# Replacements in a minibinder against biotin carboxyl carrier protein

The target was the biotin carboxyl carrier protein of acetyl-CoA carboxylase.

Target sequence: MDLRKLKKLIDLVEESGISELELTEGEESVRISRQGQAVQQPQQYTIPQQPAPSIQSDTTTPTANVVKEDVVQESDNALTSPMVGTFYRSSSPEADPYVEVGSTVKKGDTLCIVEAMKLLNEIEADRDGTIKKILVENAQPVEFGEPLFIIE

Starting binder: SRERAVRIVRRIQRELEEVEDPREILEILEALRERFRGYPELFRMLTEIIRMYRRNLEKNAGKEGIRARMAAERAAAAARRRRRRARGGGASQ

Predicted starting complex, target first:
Amino acid sequence: MDLRKLKKLIDLVEESGISELELTEGEESVRISRQGQAVQQPQQYTIPQQPAPSIQSDTTTPTANVVKEDVVQESDNALTSPMVGTFYRSSSPEADPYVEVGSTVKKGDTLCIVEAMKLLNEIEADRDGTIKKILVENAQPVEFGEPLFIIE
Amino acid sequence: SRERAVRIVRRIQRELEEVEDPREILEILEALRERFRGYPELFRMLTEIIRMYRRNLEKNAGKEGIRARMAAERAAAAARRRRRRARGGGASQ
């Protein structure tokens, strides 16, 4: 291992993280949270309220609860890239894709490859569901945090 | 903050592109994670990256030729796209 390269990386990371925050608003923002400008809205309030009132259920048959199923947060269903690299849908240029739109997946299933840091990195599903949309094309560069799949 | 951690990881990946040996890359990632234990979001992100990288390093052992073929196919595709653009540019005049 090249110790000079490691030390250079550590120094660069420390400078970048700290300098960028201080340039933006870092020192003022940090001072606010650190100085404990515990402006006191004195918290004489104790606390959350009691639980819901008791309800007499008829235990004869389970009643179908009315469920509002129309609420969908599709923008939060995106799986994002954990790395900067190149997106591939398959293990080789002409192999079949790991998944397609309509595929059902389970948490932990491999969905694609992101080539980064000299390796082919398998990206796994973080939830069970169905691939609703694939947002990136094969062999295209992707950035950290870039949405790759919509999984419902 | 998470946004700060993301920028740092992005910078780390950029600097690691100069490293040729994936095992050295893993060692550097592990050292960086330990150095930055005081930053919980960064530590957590590096831990996940290291876990994934280590797993894939084992899977890629003896398969370096596959990466070379994929890189060659990518370069060929980019060159082909460039030729299409040049032909499709049409002759003015």

All structures and binding outcomes here were computed, and none was measured.

## Round 1: E73->M

Binder E73, in helix 4, rested against target P93. With methionine there, the design ranked about the same, and the starting binder remained the reference. M73 spread across target Y88, S91 to P93 and L120, but losses elsewhere, including binder R67's hydrogen bond to target K118, may have offset this.

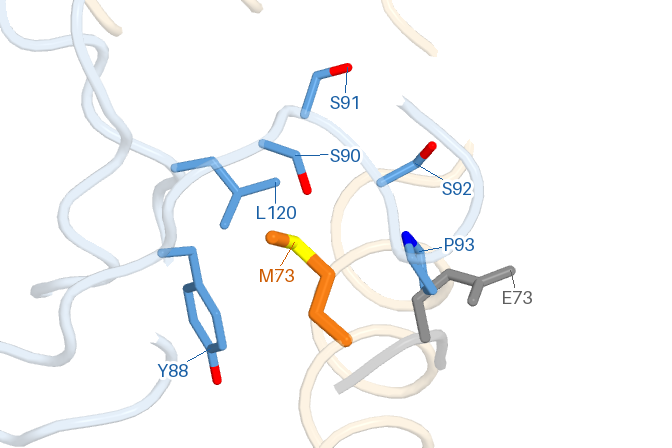
E73->M near target Y88, P93 and L120, with the old side chain gray, the new one orange and target residues blue. In every panel, a dashed line is a polar contact in that particular model; some don't hold up in repeat predictions, and the text doesn't count them.

## Round 2: I28->M

Binder I28, in helix 2, touched target M1. Computed binding went up with methionine, and this design became the reference. The longer, flexible side chain also reached target D2 and K5, probably fitting the target's N-terminus better. Elsewhere, binder R10 traded its salt bridge with target E143 for contacts with V84 and F144.

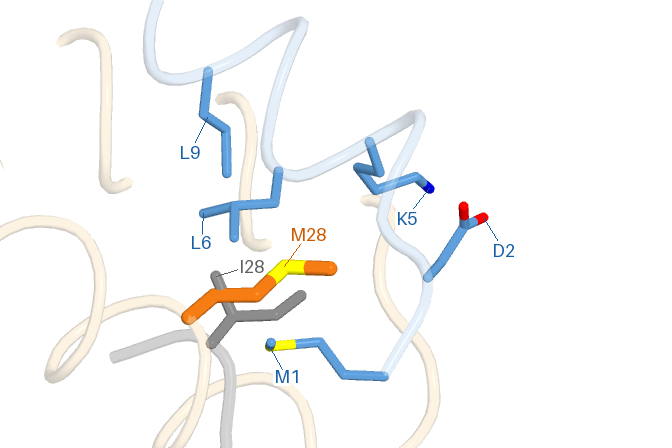
I28->M beside target M1, D2 and K5.

## Round 3: E24->D, I25->L and N60->T

In binder helix 2, E24 contacted target M1 and D2, and I25 touched target M117. Binder N60, in helix 3, met target L119 and hydrogen-bonded to the L120 backbone. The triple replacement ranked far lower. L25 kept its partner, but D24 and T60 lost their hydrogen bonds to the target backbone. Shorter reach may explain this, though no replacement was tested alone.

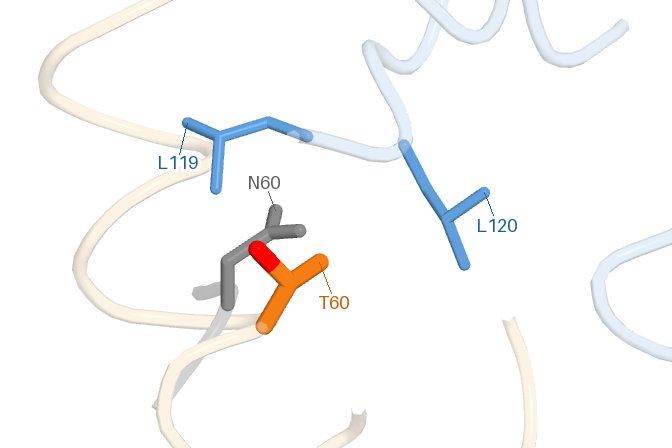
N60->T beside target L119 and L120.

## Round 4: M70->F

Binder M70, in helix 4, lay among target Y88, S91 to P93 and L120. Phenylalanine was predicted to boost binding and was carried forward. Its partners were unchanged, suggesting that a rigid ring suited the tyrosine, proline and leucine surfaces better than a flexible chain.

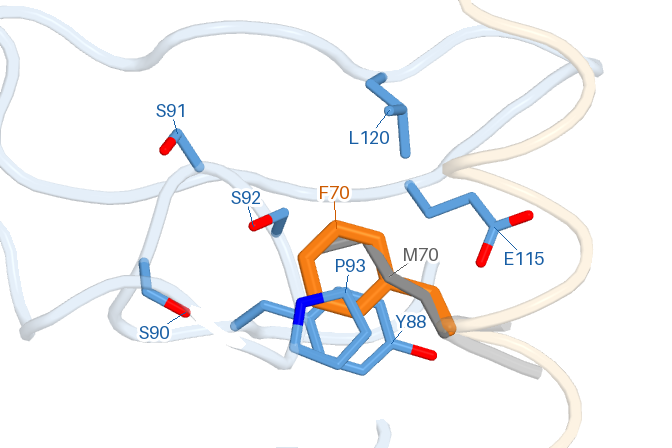
M70->F among target Y88, P93 and L120.

## Round 5: N56->Q

Binder N56, in helix 3, touched target N121 and hydrogen-bonded to the E122 backbone. With glutamine, computed binding went down. Q56 kept both interactions and lay more fully against E122, so its own contacts did not explain the drop. The cost may have arisen where binder R10 and Q13 lost hydrogen bonds to the backbones of target F144 and P82.

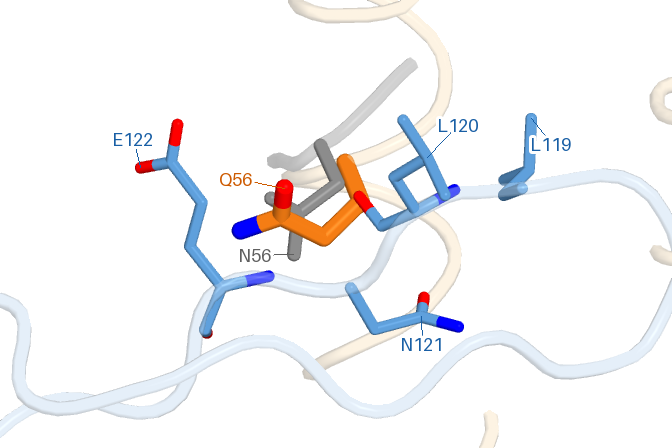
N56->Q beside target N121 and E122.

## Round 6: E17->A, E20->D and N56->Q

Binder E17, in helix 1, contacted target M117 and K118. Binder E20, in the following loop, grazed K118, while binder N56 met target N121 and E122. The combination ranked higher and became the reference.

A17 kept only the backbone hydrogen bond to K118, D20 formed a salt bridge with that lysine, and Q56 behaved as before. Since N56->Q alone had ranked lower, the benefit probably depended on one or both accompanying replacements.

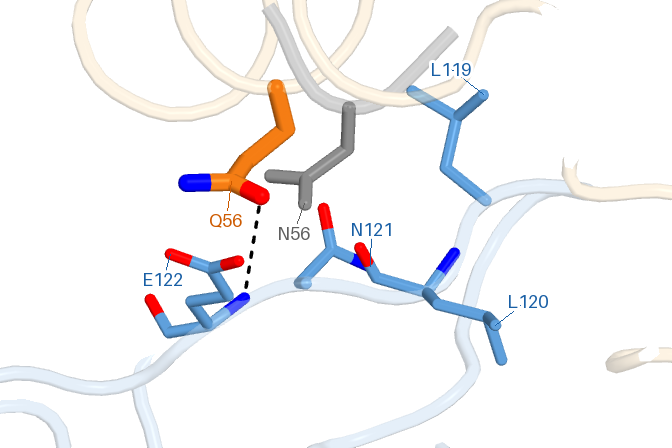
N56->Q with target residues L119 to E122.

## Round 7: E73->M

Binder E73 now hydrogen-bonded to target N138. Methionine left computed binding essentially unchanged and was not kept. It touched target Y88 and P93 instead, apparently an even exchange of polar for nonpolar contact.

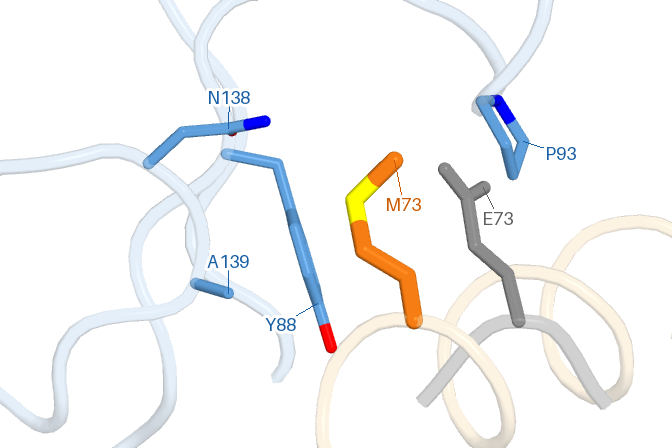
E73->M near target Y88, P93 and N138.

## Round 8: L16->K, Y39->F and Y53->S

Binder L16, in helix 1, touched target L9 and M117. Binder loop residue Y39 met target I18 and hydrogen-bonded to E22. Binder Y53, in helix 3, lay against target M83, M117 and L119, bonding to the M117 backbone.

This design was predicted to bind far worse. K16 and F39 made no lasting target contact, and S53 only skimmed the surface. Putting charge in a nonpolar patch, removing a hydroxyl and deleting a ring could each have contributed.

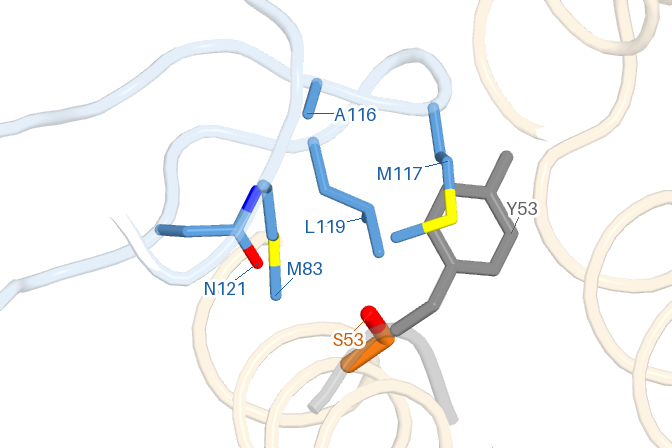
Y53->S near target M83, M117 and L119.

## Round 9: R2->Y

Binder R2, at the start of helix 1, had no stable partner on the target. The tyrosine variant ranked about level with the reference, which stayed in place. Y2 found no partner either, consistent with a position outside the interface.

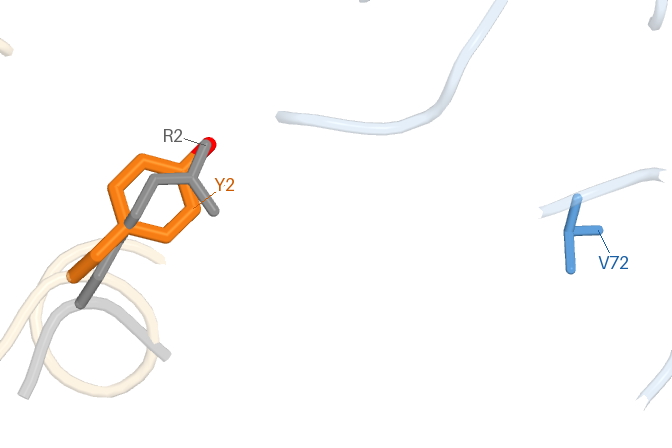
R2->Y shown with target V72.

## Round 10: M28->F, L32->Q and Y39->A

In binder helix 2, M28 touched target M1, D2 and K5, while L32 sat against target L6, L9 and I10. Binder Y39 met target I18 and E22. Computed binding went down sharply with these replacements. None of the new residues held a persistent target contact, suggesting a loosened grip on the target's N-terminal region. Polar glutamine seemed ill-suited to that nonpolar face, but individual effects could not be separated.

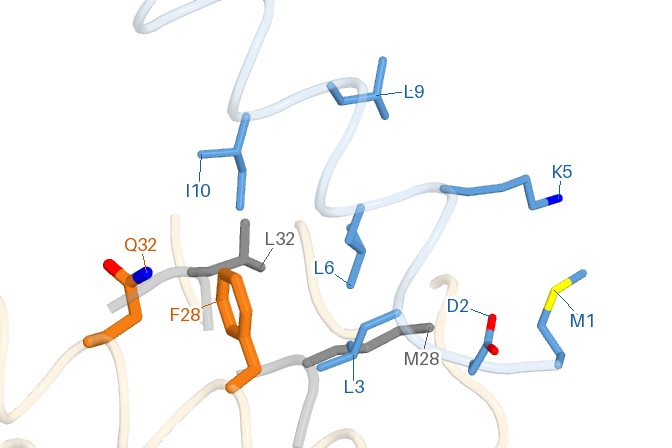
M28->F and L32->Q near target M1, K5, L6, L9 and I10.

## Round 11: R10->L

Binder R10, in helix 1, touched target V84, formed a salt bridge with E143 and hydrogen-bonded to the F144 backbone. Leucine was predicted to diminish binding greatly. Only its V84 contact survived, and binder R14 also lost its bridge to target E143. This acidic loop probably called for the charge and hydrogen-bond donors that leucine lacks.

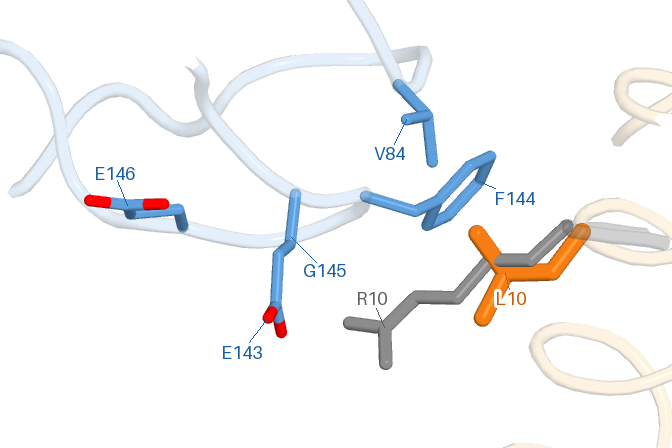
R10->L near target V84, E143 and F144.

## Round 12: I49->W

Binder I49, in helix 3, leaned on target F144. Tryptophan ranked far lower. It added contact with target M117 and a hydrogen bond to the P82 backbone, but binder R10 lost interactions with target V84, E143 and F144. The bulky ring may have crowded an already well-filled site.

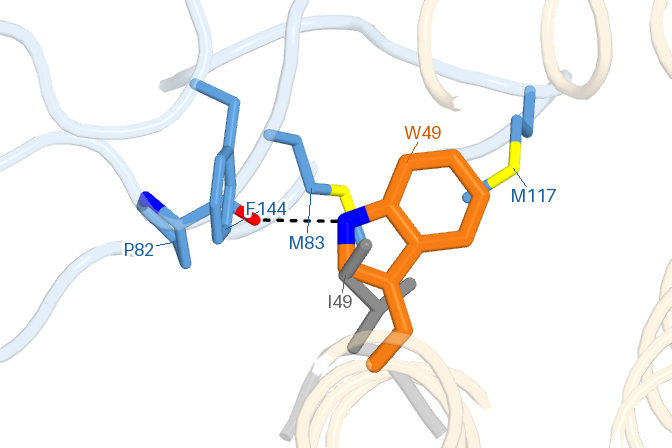
I49->W among target P82, M117 and F144.

## Round 13: R4->N

Binder R4, in helix 1, formed a salt bridge with target E20. The asparagine variant was predicted to bind far worse. N4 still hydrogen-bonded to that glutamate, but a short, neutral amide was probably a poor substitute for an ion pair. Binder R10 and Q13 also lost hydrogen bonds to the target backbone.

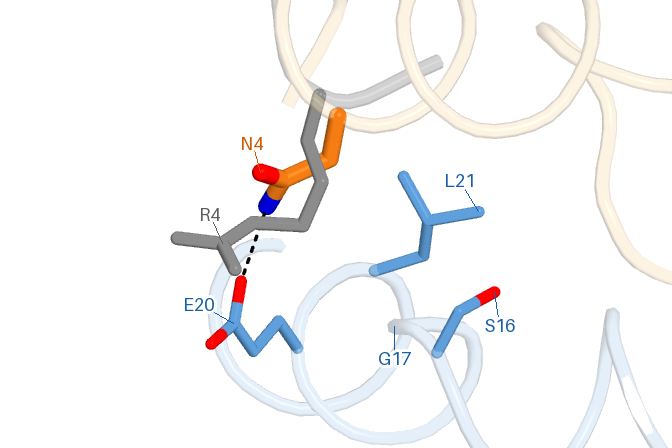
R4->N near target S16 and E20.

## Round 14: E24->Y, F36->I and F70->Y

Binder E24 touched target M1 and sat near the like-charged D2. Binder F36, also in helix 2, covered target I10, V13, E14 and I18, while binder F70 occupied the patch around target Y88. Together, the replacements ranked lower.

Y24 removed the charge repulsion, but I36 reached only target V13. Y70 gained hydrogen bonds to target S90 and S92 while losing the one to Y88 and its L120 contact. Lost nonpolar contact may have outweighed the polar gains, though no single replacement could be blamed.

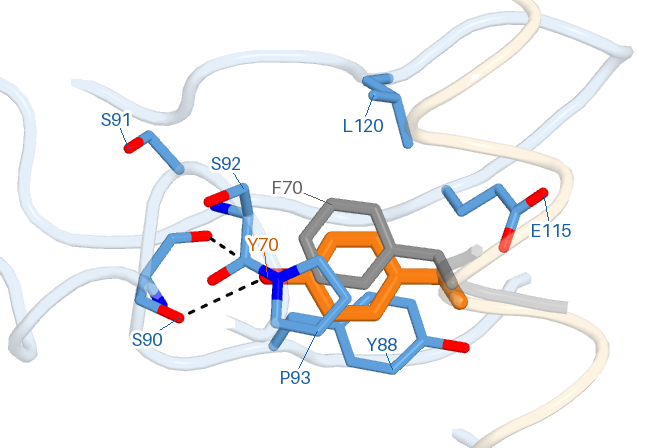
F70->Y near target Y88, S90, S92 and L120.

## Round 15: P40->E

Binder P40, at the start of helix 3, made no sustained target contact. Computed binding held roughly steady with glutamate, and the reference was retained. E40 likewise stayed free of the target, which probably explained the indifference.

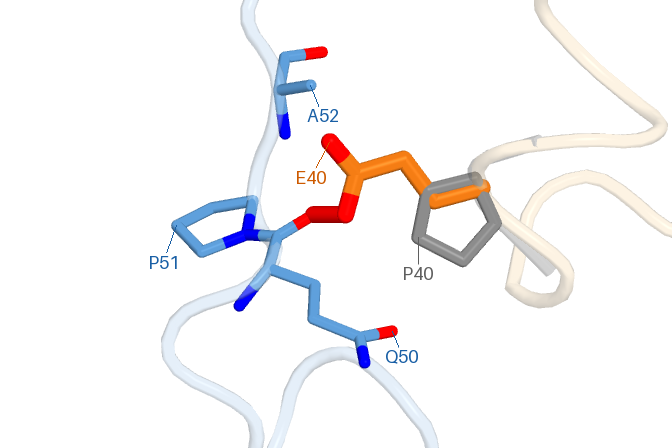
P40->E shown with target Q50, P51 and A52.

## Round 16: R35->H

Binder R35, in helix 2, touched target I10 and formed a salt bridge with E14. Histidine ranked about equally and was not adopted. It preserved the I10 contact and hydrogen-bonded to E14, apparently an adequate substitute here.

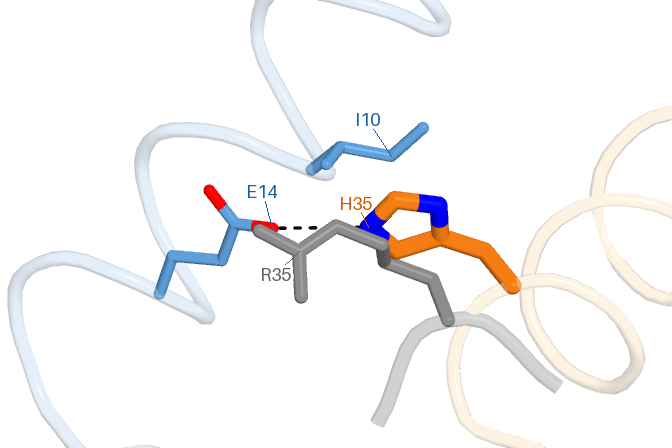
R35->H beside target I10 and E14.

## Round 17: R55->K

Binder R55, in helix 3, formed a salt bridge with target E124. Lysine was predicted to diminish binding. That bridge persisted, although the one between binder D20 and target K118 disappeared. Arginine's broader hydrogen-bonding group may have mattered, but the local contacts gave no clear explanation.

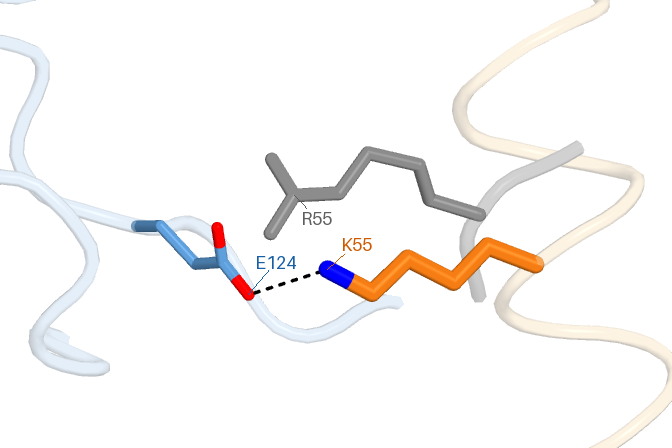
R55->K beside target E124.

## The final design

The best design came from round 6 and carried E17->A, E20->D, I28->M, N56->Q and M70->F. It ranked far higher than the starting binder, and its interface was predicted with confidence.

Final binder: SRERAVRIVRRIQRELAEVDDPREILEMLEALRERFRGYPELFRMLTEIIRMYRRQLEKNAGKEGIRARFAAERAAAAARRRRRRARGGGASQ

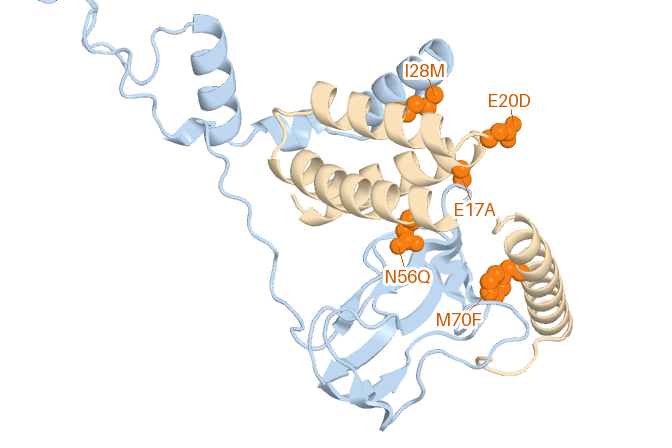
The final complex, with the target pale blue, the binder pale orange and side chains that differ from the start as orange spheres.

## What the predictions favored

The predictions favored arginine at binder positions 4, 10 and 55, facing target E20, E143 and E124. Even lysine fell short at 55, whereas position 35 tolerated histidine. Hydrogen bonds from binder R10 and Q13 to the backbones of target F144 and P82 also appeared worth protecting, since they repeatedly vanished in lower-ranked designs.

For nonpolar surfaces, the preferred binder residues were flexible M28 at the target's N-terminus and aromatic F70 beside target Y88 and P93, with moderately sized I49 against target F144. Combined replacements gave less certain support for hydrophobic binder L16, L32 and F36, hydrogen-bonding Y39, Y53 and N60, and acidic D20 opposite target K118.

The replacements tried at binder positions 2, 40 and 73 made little difference. Within the interface, the predictions argued against shortening polar side chains that already reached a partner, putting polar groups against nonpolar patches, or adding bulk that won local contacts at the expense of others.